# Side-chain swaps in a minibinder against an InsQ/TnpB endonuclease

The target is an RNA-guided endonuclease of the InsQ/TnpB family, from Sutterellaceae.

Target sequence: MIRHKSFVFKLKPDGATRRSLAKACGCVRFVYNKGLDWNKEQREKDQTFRVNYPKLCALLPEWKREFPWLGECHSQVLQQGMKDLMTAMVNFFEGRSQFPRFHKKFKDEDSIRYPQGFKVDEARRQIYLPKIGWVGYRRSRFINGKLRSVTVMRKADGWYASVLT

Starting binder sequence: MKDVSKEEQKEFLEFGMQQYKKFLGVRKVYRERLESGEITKEEYEELVKIALEEFMEIVEAAFSALFD

The predicted pose of the binder on its target:
């Protein structure tokens, strides 16, 4: 039985789009690291504290008021960052991984994930990303199936999108 | 993100915490089945992963309805 499938393409962003993508990656990294700090603070106050996804998400509106530049990033992308932190914490508590580390700007590949709100125009070979706009891509194959999410990844040689079906 | 009243934020948290408690209850059942030998460690991990994803999807939808 065939399950979900991903289609990976190299993106063709202009300079302004590359800057917007980099800002979105920075926003996600910021809220991920801030959420990790917040969790450490809560555990110092109460050793029985366990991070939970609703509380992580509820911090985002407060942080947007304190750091208005977070509003330049689509809110669901920030939520995906909190989801990744929750998953990392669950993996730690289950014994599958070490305690999560802070993400560093130039150490690993940055990525952002859009669970919805994106669009794919295969005729024009463009992907729409909320608050970023339409971004061209190099088509290496046609996309099949119902679109479920788009992950944008920064690699050494440019930007890539993974379209999950 | 929308400006949301303190009352709406509280309602979101109450709803989210109810869903979290449900997830914890489900995980406890799976852990008991693992400890009894009814399921393998691999089966336990897959079942918990699915339950976690379902919980987070429900919370995600509620957050988007209030804050997007």
């Amino acid at each position: 039985m065939i399950r979900h499938k991903s289609f990976v393409f190299k993106l063709k962003p202009d300079g302004a789009t590359r800057r917007s993508l980099a800002k979105a990656c920075g926003c996600v990294r910021f809220v991920y690291n801030k959420g990790l700090d917040w969790n450490k603070e809560q555990r110092e106050k109460d050793q029985t504290f366990r991070v939970n996804y609703p509380k992580l998400c509820a911090l985002l509106p407060e942080w947007k008021r304190e750091f208005p530049w977070l509003g330049e990033c689509h809110s669901q992308v920030l939520q995906q960052g909190m989801k990744d932190l929750m998953t990392a914490m669950v993996n730690f508590f289950e014994g599958r991984s070490q305690f999560p580390r802070f993400h560093k700007k130039f150490k690993d590949e940055d990525s952002i994930r859009y669970p919805q709100g994106f669009k794919v125009d295969e005729a024009r070979r463009q992907i729409y990303l909320p608050k970023i706009g339409w971004v061209g891509y190099r088509r290496s194959r046609f996309i099949n199936g119902k679109l479920r999410s788009v992950t944008v990844m920064r690699k050494a040689d440019g930007w890539y999108a993974s379209v999950l079906t | 993100m929308k400006d949301v009243s303190k009352e709406e934020q509280k309602e979101f948290l109450e709803f989210g915490m109810q869903q979290y408690k449900k997830f914890l209850g489900v995980r406890k059942v799976y852990r008991e089945r693992l400890e009894s030998g009814e399921i393998t460690k691999e089966e336990y991990e897959e079942l918990v992963k699915i339950a976690l994803e379902e919980f987070m999807e429900i919370v995600e939808a509620a957050f988007s309805a209030l804050f997007d």

Every structure and every change in binding described here is a computed prediction, with nothing measured.

## Variant 1: E45M

Against the starting design, E45M likely loses on binding. Glu45, on the binder's second helix, rests against Arg96 in a target loop. With methionine there, the binder cannot be placed reliably, so there are no new contacts to inspect. A flexible, nonpolar side chain may simply be a poor partner for this arginine. The starting design stays.

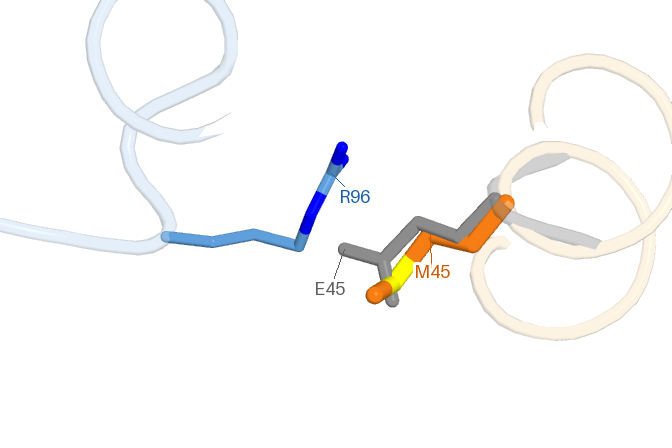
E45M beside target Arg96, overlaid on the earlier design's pose, with the old side chain gray, the new one orange and the target blue. In every panel, a dashed line is a polar contact in that particular model; the text goes by what most predictions agree on, which may be fewer bonds.

## Variant 2: M56D and V59F

Together, M56D and V59F are predicted to be unfavorable for binding. On the second helix, Met56 lies against the target's Tyr53, Lys83 and Met86, and Val59 against its Tyr53 and Pro54. The variant has no convincing bound arrangement. Aspartate may bring charge into a largely nonpolar patch, and phenylalanine may crowd the space valine fits, but their effects cannot be separated. Neither is kept.

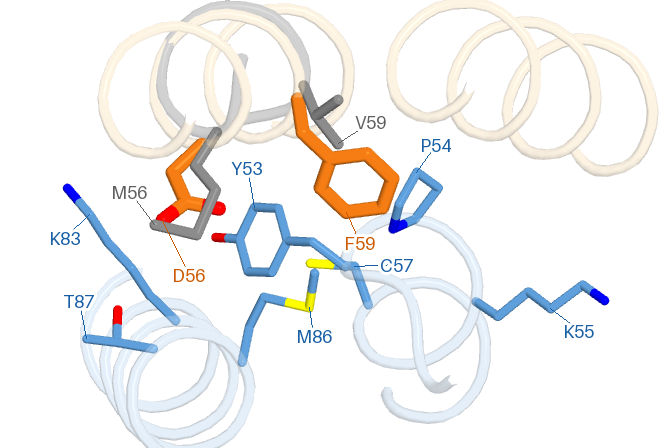
M56D and V59F overlaid on the earlier pose, near target Tyr53, Pro54, Lys83 and Met86.

## Variant 3: E45H

Swap in E45H and the design is expected to bind far more strongly. His45 leans on target Arg96 just as the glutamate does, so the contacts alone do not explain so large a gain. Nor is losing the negative charge enough, since methionine does that too. My guess is that a flat, polar ring suits the arginine's flat guanidinium group. This becomes the best design so far.

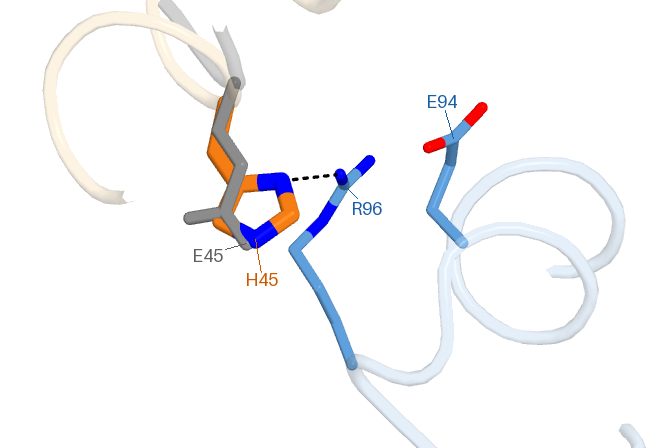
E45H with target Glu94 and Arg96.

## Variant 4: E60F

The model says E60F greatly weakens the interface. Glu60, on the second helix, hydrogen-bonds to target Gln80 and forms a salt bridge with target Lys83. Phenylalanine can do neither, and the variant finds no dependable position on the target. A bulky hydrophobic ring probably leaves those polar groups without a partner. Glu60 stays.

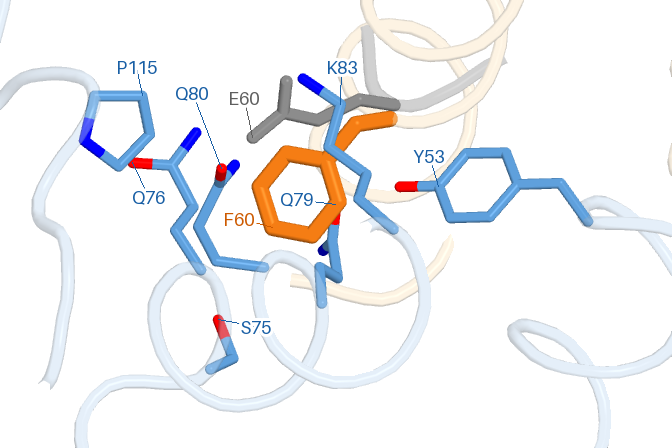
E60F overlaid on the earlier pose, among target residues including Gln79, Gln80 and Lys83.

## Variant 5: E60K

Compared with the best design so far, E60K likely loses on binding by a wide margin. Again the binder's placement is too uncertain to read. Lysine is long and polar, but it puts a positive charge where Glu60 pairs with target Lys83. Taken with the phenylalanine result, this suggests that the site favors the carboxylate itself, and the swap is dropped.

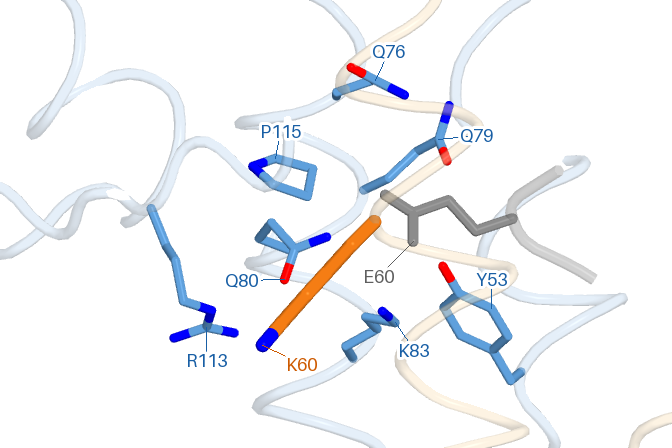
E60K overlaid on the earlier pose, with target Gln80, Lys83 and Arg113 among the residues drawn.

## Variant 6: R27H and V48I

The pair R27H and V48I is computed to be strongly unfavorable for binding. Arg27 reaches from the binder's first helix to form a salt bridge with target Glu94, while Val48, on the second, has no consistent contact with the target. No reliable complex emerges for the variant. I suspect that histidine, shorter and mostly neutral, cannot keep the bridge, though the extra bulk of Ile48 could also matter. Both swaps are set aside.

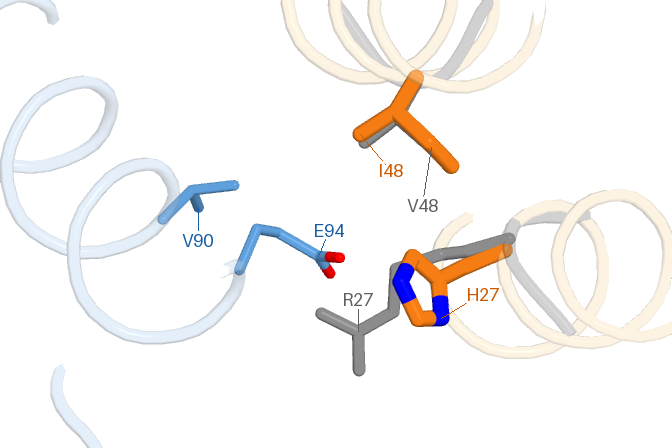
R27H and V48I overlaid on the earlier pose, near target Val90 and Glu94.

## Variant 7: Y20D

With Y20D swapped in, the design ends up a stronger binder in the prediction. Tyr20, on the first helix, sits against Asn52 in a target loop, whereas the smaller Asp20 only grazes it. Elsewhere, binder Lys49 comes up against target Arg96, adding contact but bringing like charges together.

These changes do not readily account for the gain. A small acid might be more comfortable than a large ring at this polar spot. Asp20 is carried forward with His45.

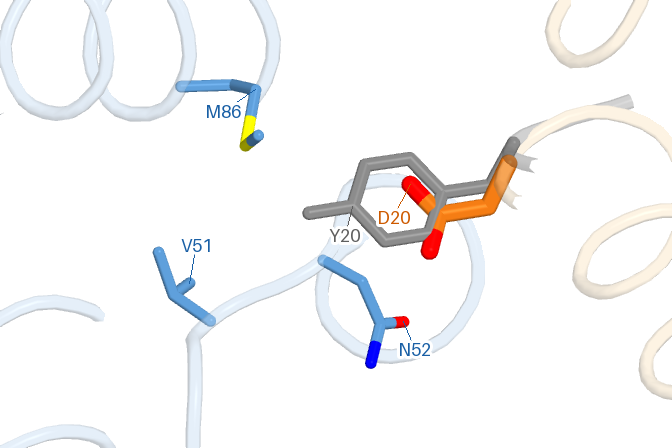
Y20D with target Val51, Asn52 and Met86.

## Variant 8: V48H

In the model, V48H leaves the interface about as strong as before. Val48 at most brushes target Glu94, and histidine extends far enough to lie against it. Binder Met1 also gains a backbone hydrogen bond to target Lys64 and contact with target Ser75, while binder Glu60 settles against target Lys83. The added contacts bring no clear benefit, so Val48 remains.

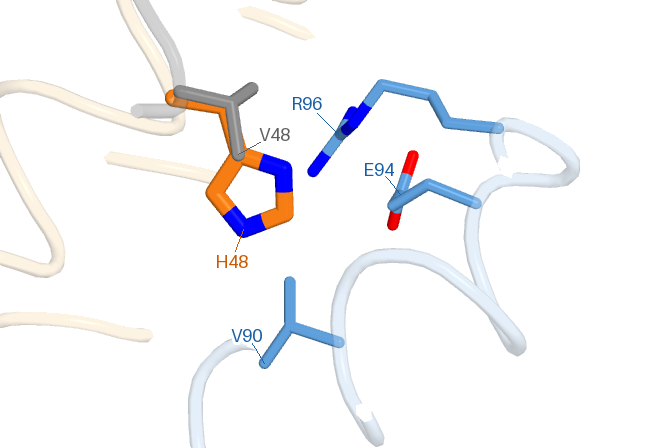
V48H with target Val90, Glu94 and Arg96.

## Variant 9: M56W

Against the best design so far, M56W likely ties on binding. Tryptophan keeps methionine's contacts with the target's Tyr53, Lys83 and Met86 and also reaches its Val90. Toward the binder's N terminus, Val4 and Gln9 pick up contacts while Met1, Phe12 and Met17 give some up. Position 56 seems to have room for a large hydrophobic side chain without profiting from the extra size. Met56 is retained.

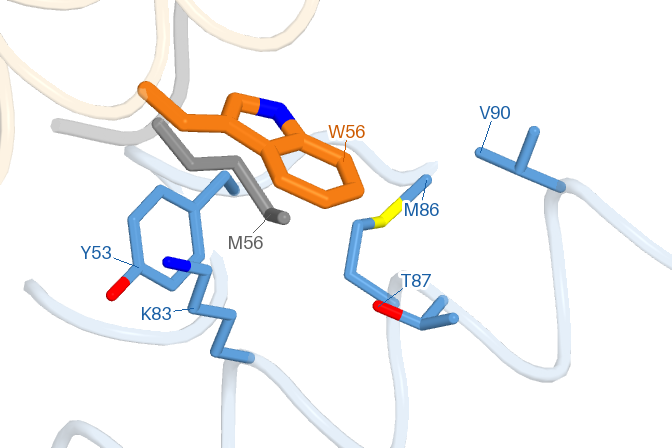
M56W with target Tyr53, Lys83, Met86, Thr87 and Val90.

## Variant 10: V26K and F55H

V26K and F55H together are predicted to be favorable for binding. Position 26, on the first helix, makes no lasting contact with the target as either valine or lysine. On the second helix, Phe55 touches target Tyr53 and Pro54, and His55 keeps only the proline. Meanwhile binder Asp20 closes onto target Asn52, a contact binder Met17 loses, and binder Glu60 tucks against target Lys83.

Binder Lys49 also withdraws from target Arg96, which may relieve some repulsion. The benefit could therefore be indirect, and neither swap can be credited alone. Both join the best design so far.

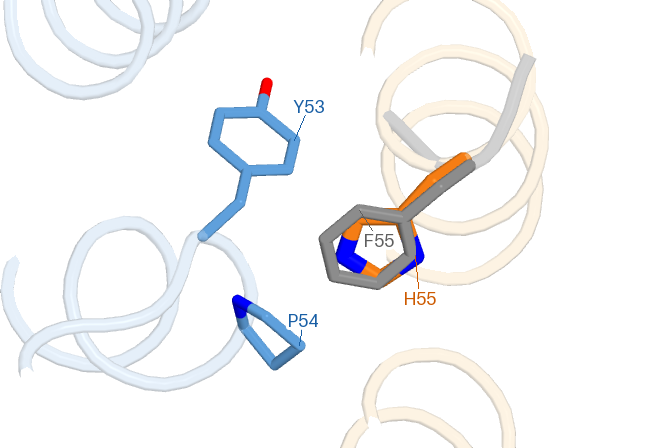
F55H with target Tyr53 and Pro54.

## Variant 11: D20E

Swap in D20E and the binder is expected to hold on much like the best design so far. Glu20 meets target Asn52 as Asp20 does. Nearby, binder Leu13 shifts from target Ala58 to Pro54, and binder Met17 regains target Asn52. Either acid appears to serve here, with the extra methylene making little difference, and Asp20 stays.

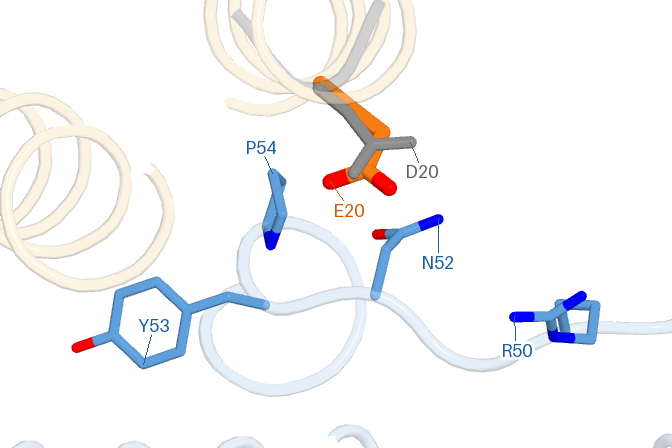
D20E with target Arg50, Asn52, Tyr53 and Pro54.

## Variant 12: Y44F and H55F

The model has Y44F with H55F weakening the interface. Tyr44, on the second helix, both lies against target Glu94 and hydrogen-bonds to it. Phe44 keeps the contact but has no hydroxyl for the bond. Restoring Phe55 recovers target Tyr53, and among other shifts, binder Asp20 leaves target Asn52.

The missing hydrogen bond is a plausible cost, but this variant also undoes half of an earlier favorable pair, so either swap could be responsible. Tyr44 and His55 are kept.

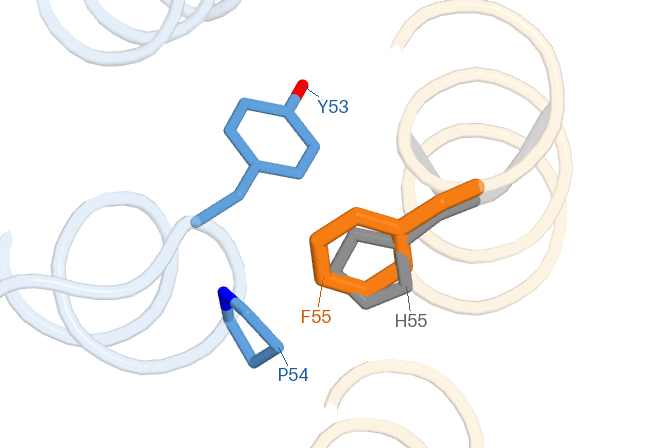
H55F with target Tyr53 and Pro54.

## Variant 13: M56Q

Set against the best design so far, M56Q likely loses on binding. Glutamine still touches target Tyr53 and Lys83, and even hydrogen-bonds to the Lys83 backbone, but it gives up target Met86. Binder Glu60 also sits less snugly against that lysine. Since methionine and tryptophan both reach Met86 and fare alike, I infer that nonpolar coverage of this patch is worth more than the new hydrogen bond. Met56 stays.

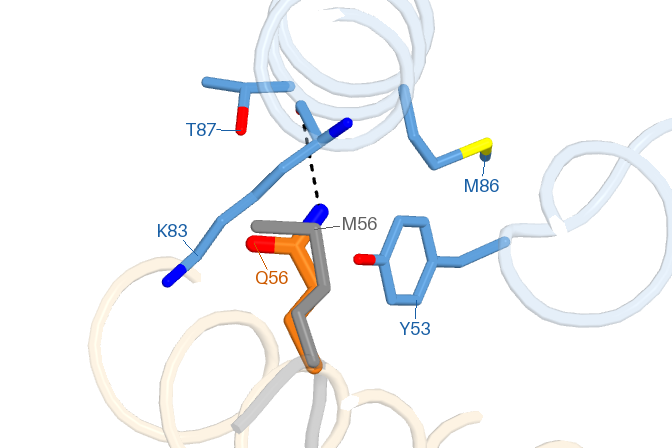
M56Q with target Tyr53, Lys83, Met86 and Thr87.

## Variant 14: E57D

E57D is computed to be neutral for binding. Glu57, on the second helix, only skims target Lys83, whereas Asp57 forms a salt bridge with it, and binder Met1 gains contact with target Ser75. The lysine already pairs with binder Glu60, which may be why another acid adds so little. The swap is not carried forward.

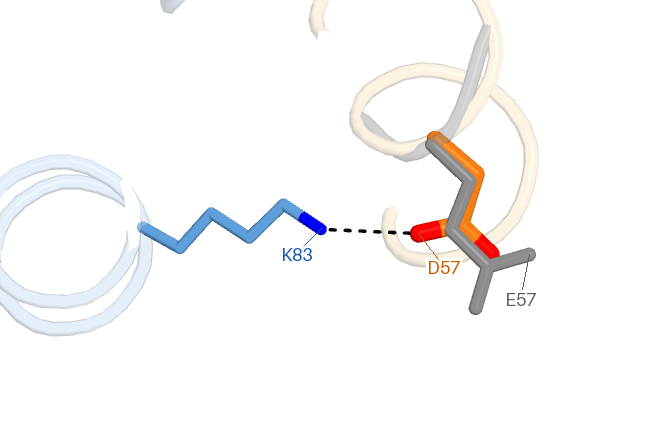
E57D with target Lys83.

## Variant 15: M56I and E60L

Put in M56I and E60L and the result is a weaker binder, by prediction. The shorter, branched Ile56 holds target Tyr53 and Lys83 but misses Met86. Leu60 trades the hydrogen bond to target Gln80 and the salt bridge to Lys83 for contact with target Gln79, and binder Met17 picks up target Pro54. The losses at 56 and 60 each echo earlier variants, though their shares here are unknown. Neither swap is kept.

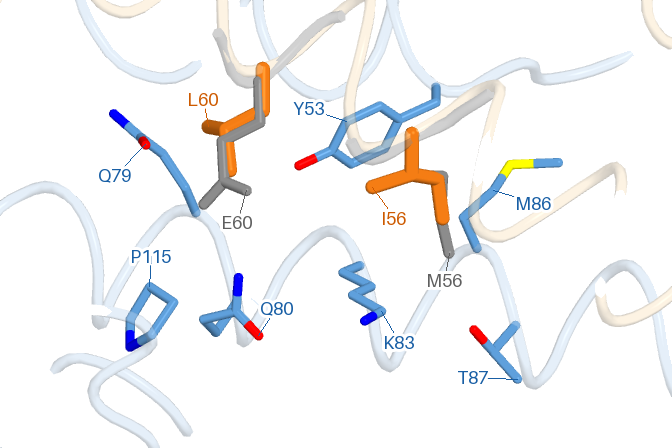
M56I and E60L among target residues including Tyr53, Gln79, Gln80, Lys83 and Met86.

## Variant 16: L13K

According to the model, L13K leaves the strength of the interface essentially intact. Leu13, on the first helix, touches target Ala58, while lysine finds no regular partner. Binder Met17 also slips off target Lys55. Those contacts seem to contribute little, but with no gain to show for the swap, Leu13 remains.

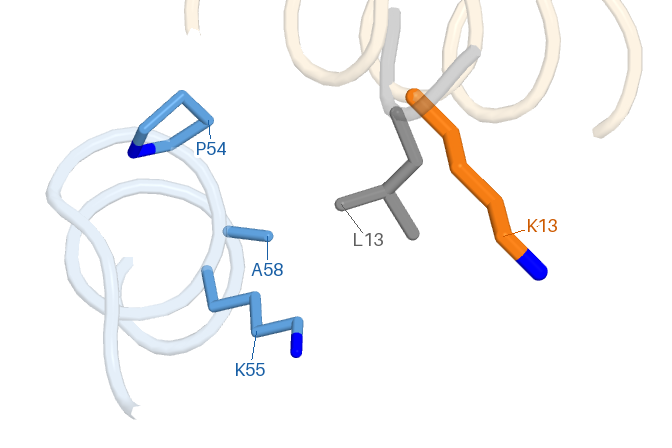
L13K with target Pro54, Lys55 and Ala58.

## Variant 17: M17S

M17S likely ties with the best design so far on binding. Met17, a turn along the first helix from Leu13, rests on target Lys55, and the much shorter serine makes no persistent contact. This fits the idea that these positions bear little of the load. Met17 is retained.

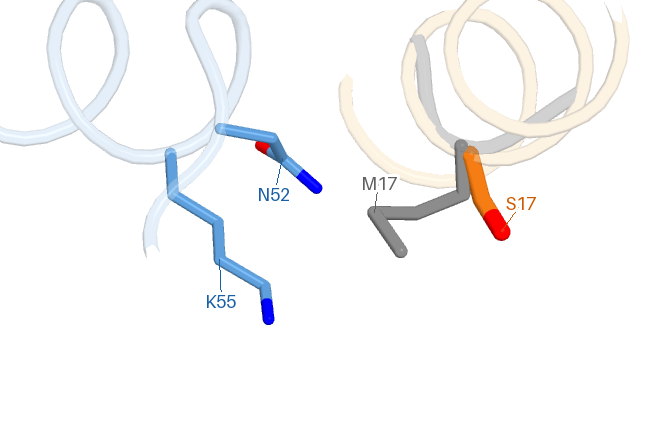
M17S with target Asn52 and Lys55.

## The best design and what the target wants

The best design overall is variant 10, which carries Y20D, V26K, E45H and F55H. It is predicted to bind far better than the start, and its interface is modelled with confidence.

Final binder sequence: MKDVSKEEQKEFLEFGMQQDKKFLGKRKVYRERLESGEITKEEYHELVKIALEEHMEIVEAAFSALFD

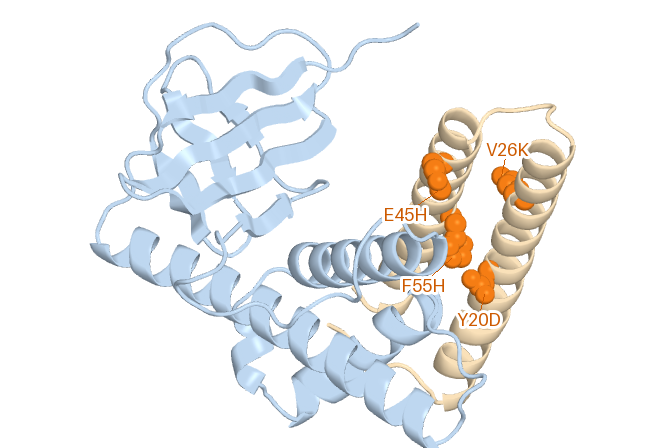
The whole final complex, with the target pale blue, the binder pale orange and the side chains that differ from the start as orange spheres.

The predictions favor a binder whose second helix lays a hydrophobic face on the target, with polar partners on either side. Binder position 56 does best with a long nonpolar side chain, methionine or tryptophan, that spans target Tyr53, Lys83 and Met86. The binder's Phe12, Leu52, Val59, Phe63 and Phe67 extend that face in the model, although none is tested alone.

On one side, the predictions favor glutamate at binder position 60, facing target Gln80 and Lys83. On the other, they favor histidine at 45, which in the final model both lies against target Arg96 and hydrogen-bonds to it. The neighboring target Glu94 is held by binder Arg27, Arg31 and Tyr44. Keeping Arg27 and Tyr44 looks prudent, though the evidence comes from paired swaps. An acid is preferred to tyrosine at binder position 20, and Lys26 with His55 is favored as a pair. Binder positions 13, 17, 48 and 57 each tolerate the single swap tried there.

The predictions argue against an aromatic or positive side chain at binder position 60, methionine at 45, and residues at 56 that give up target Met86. They also give no reason to add contacts for their own sake, since extra packing or another salt bridge can leave computed binding where it was.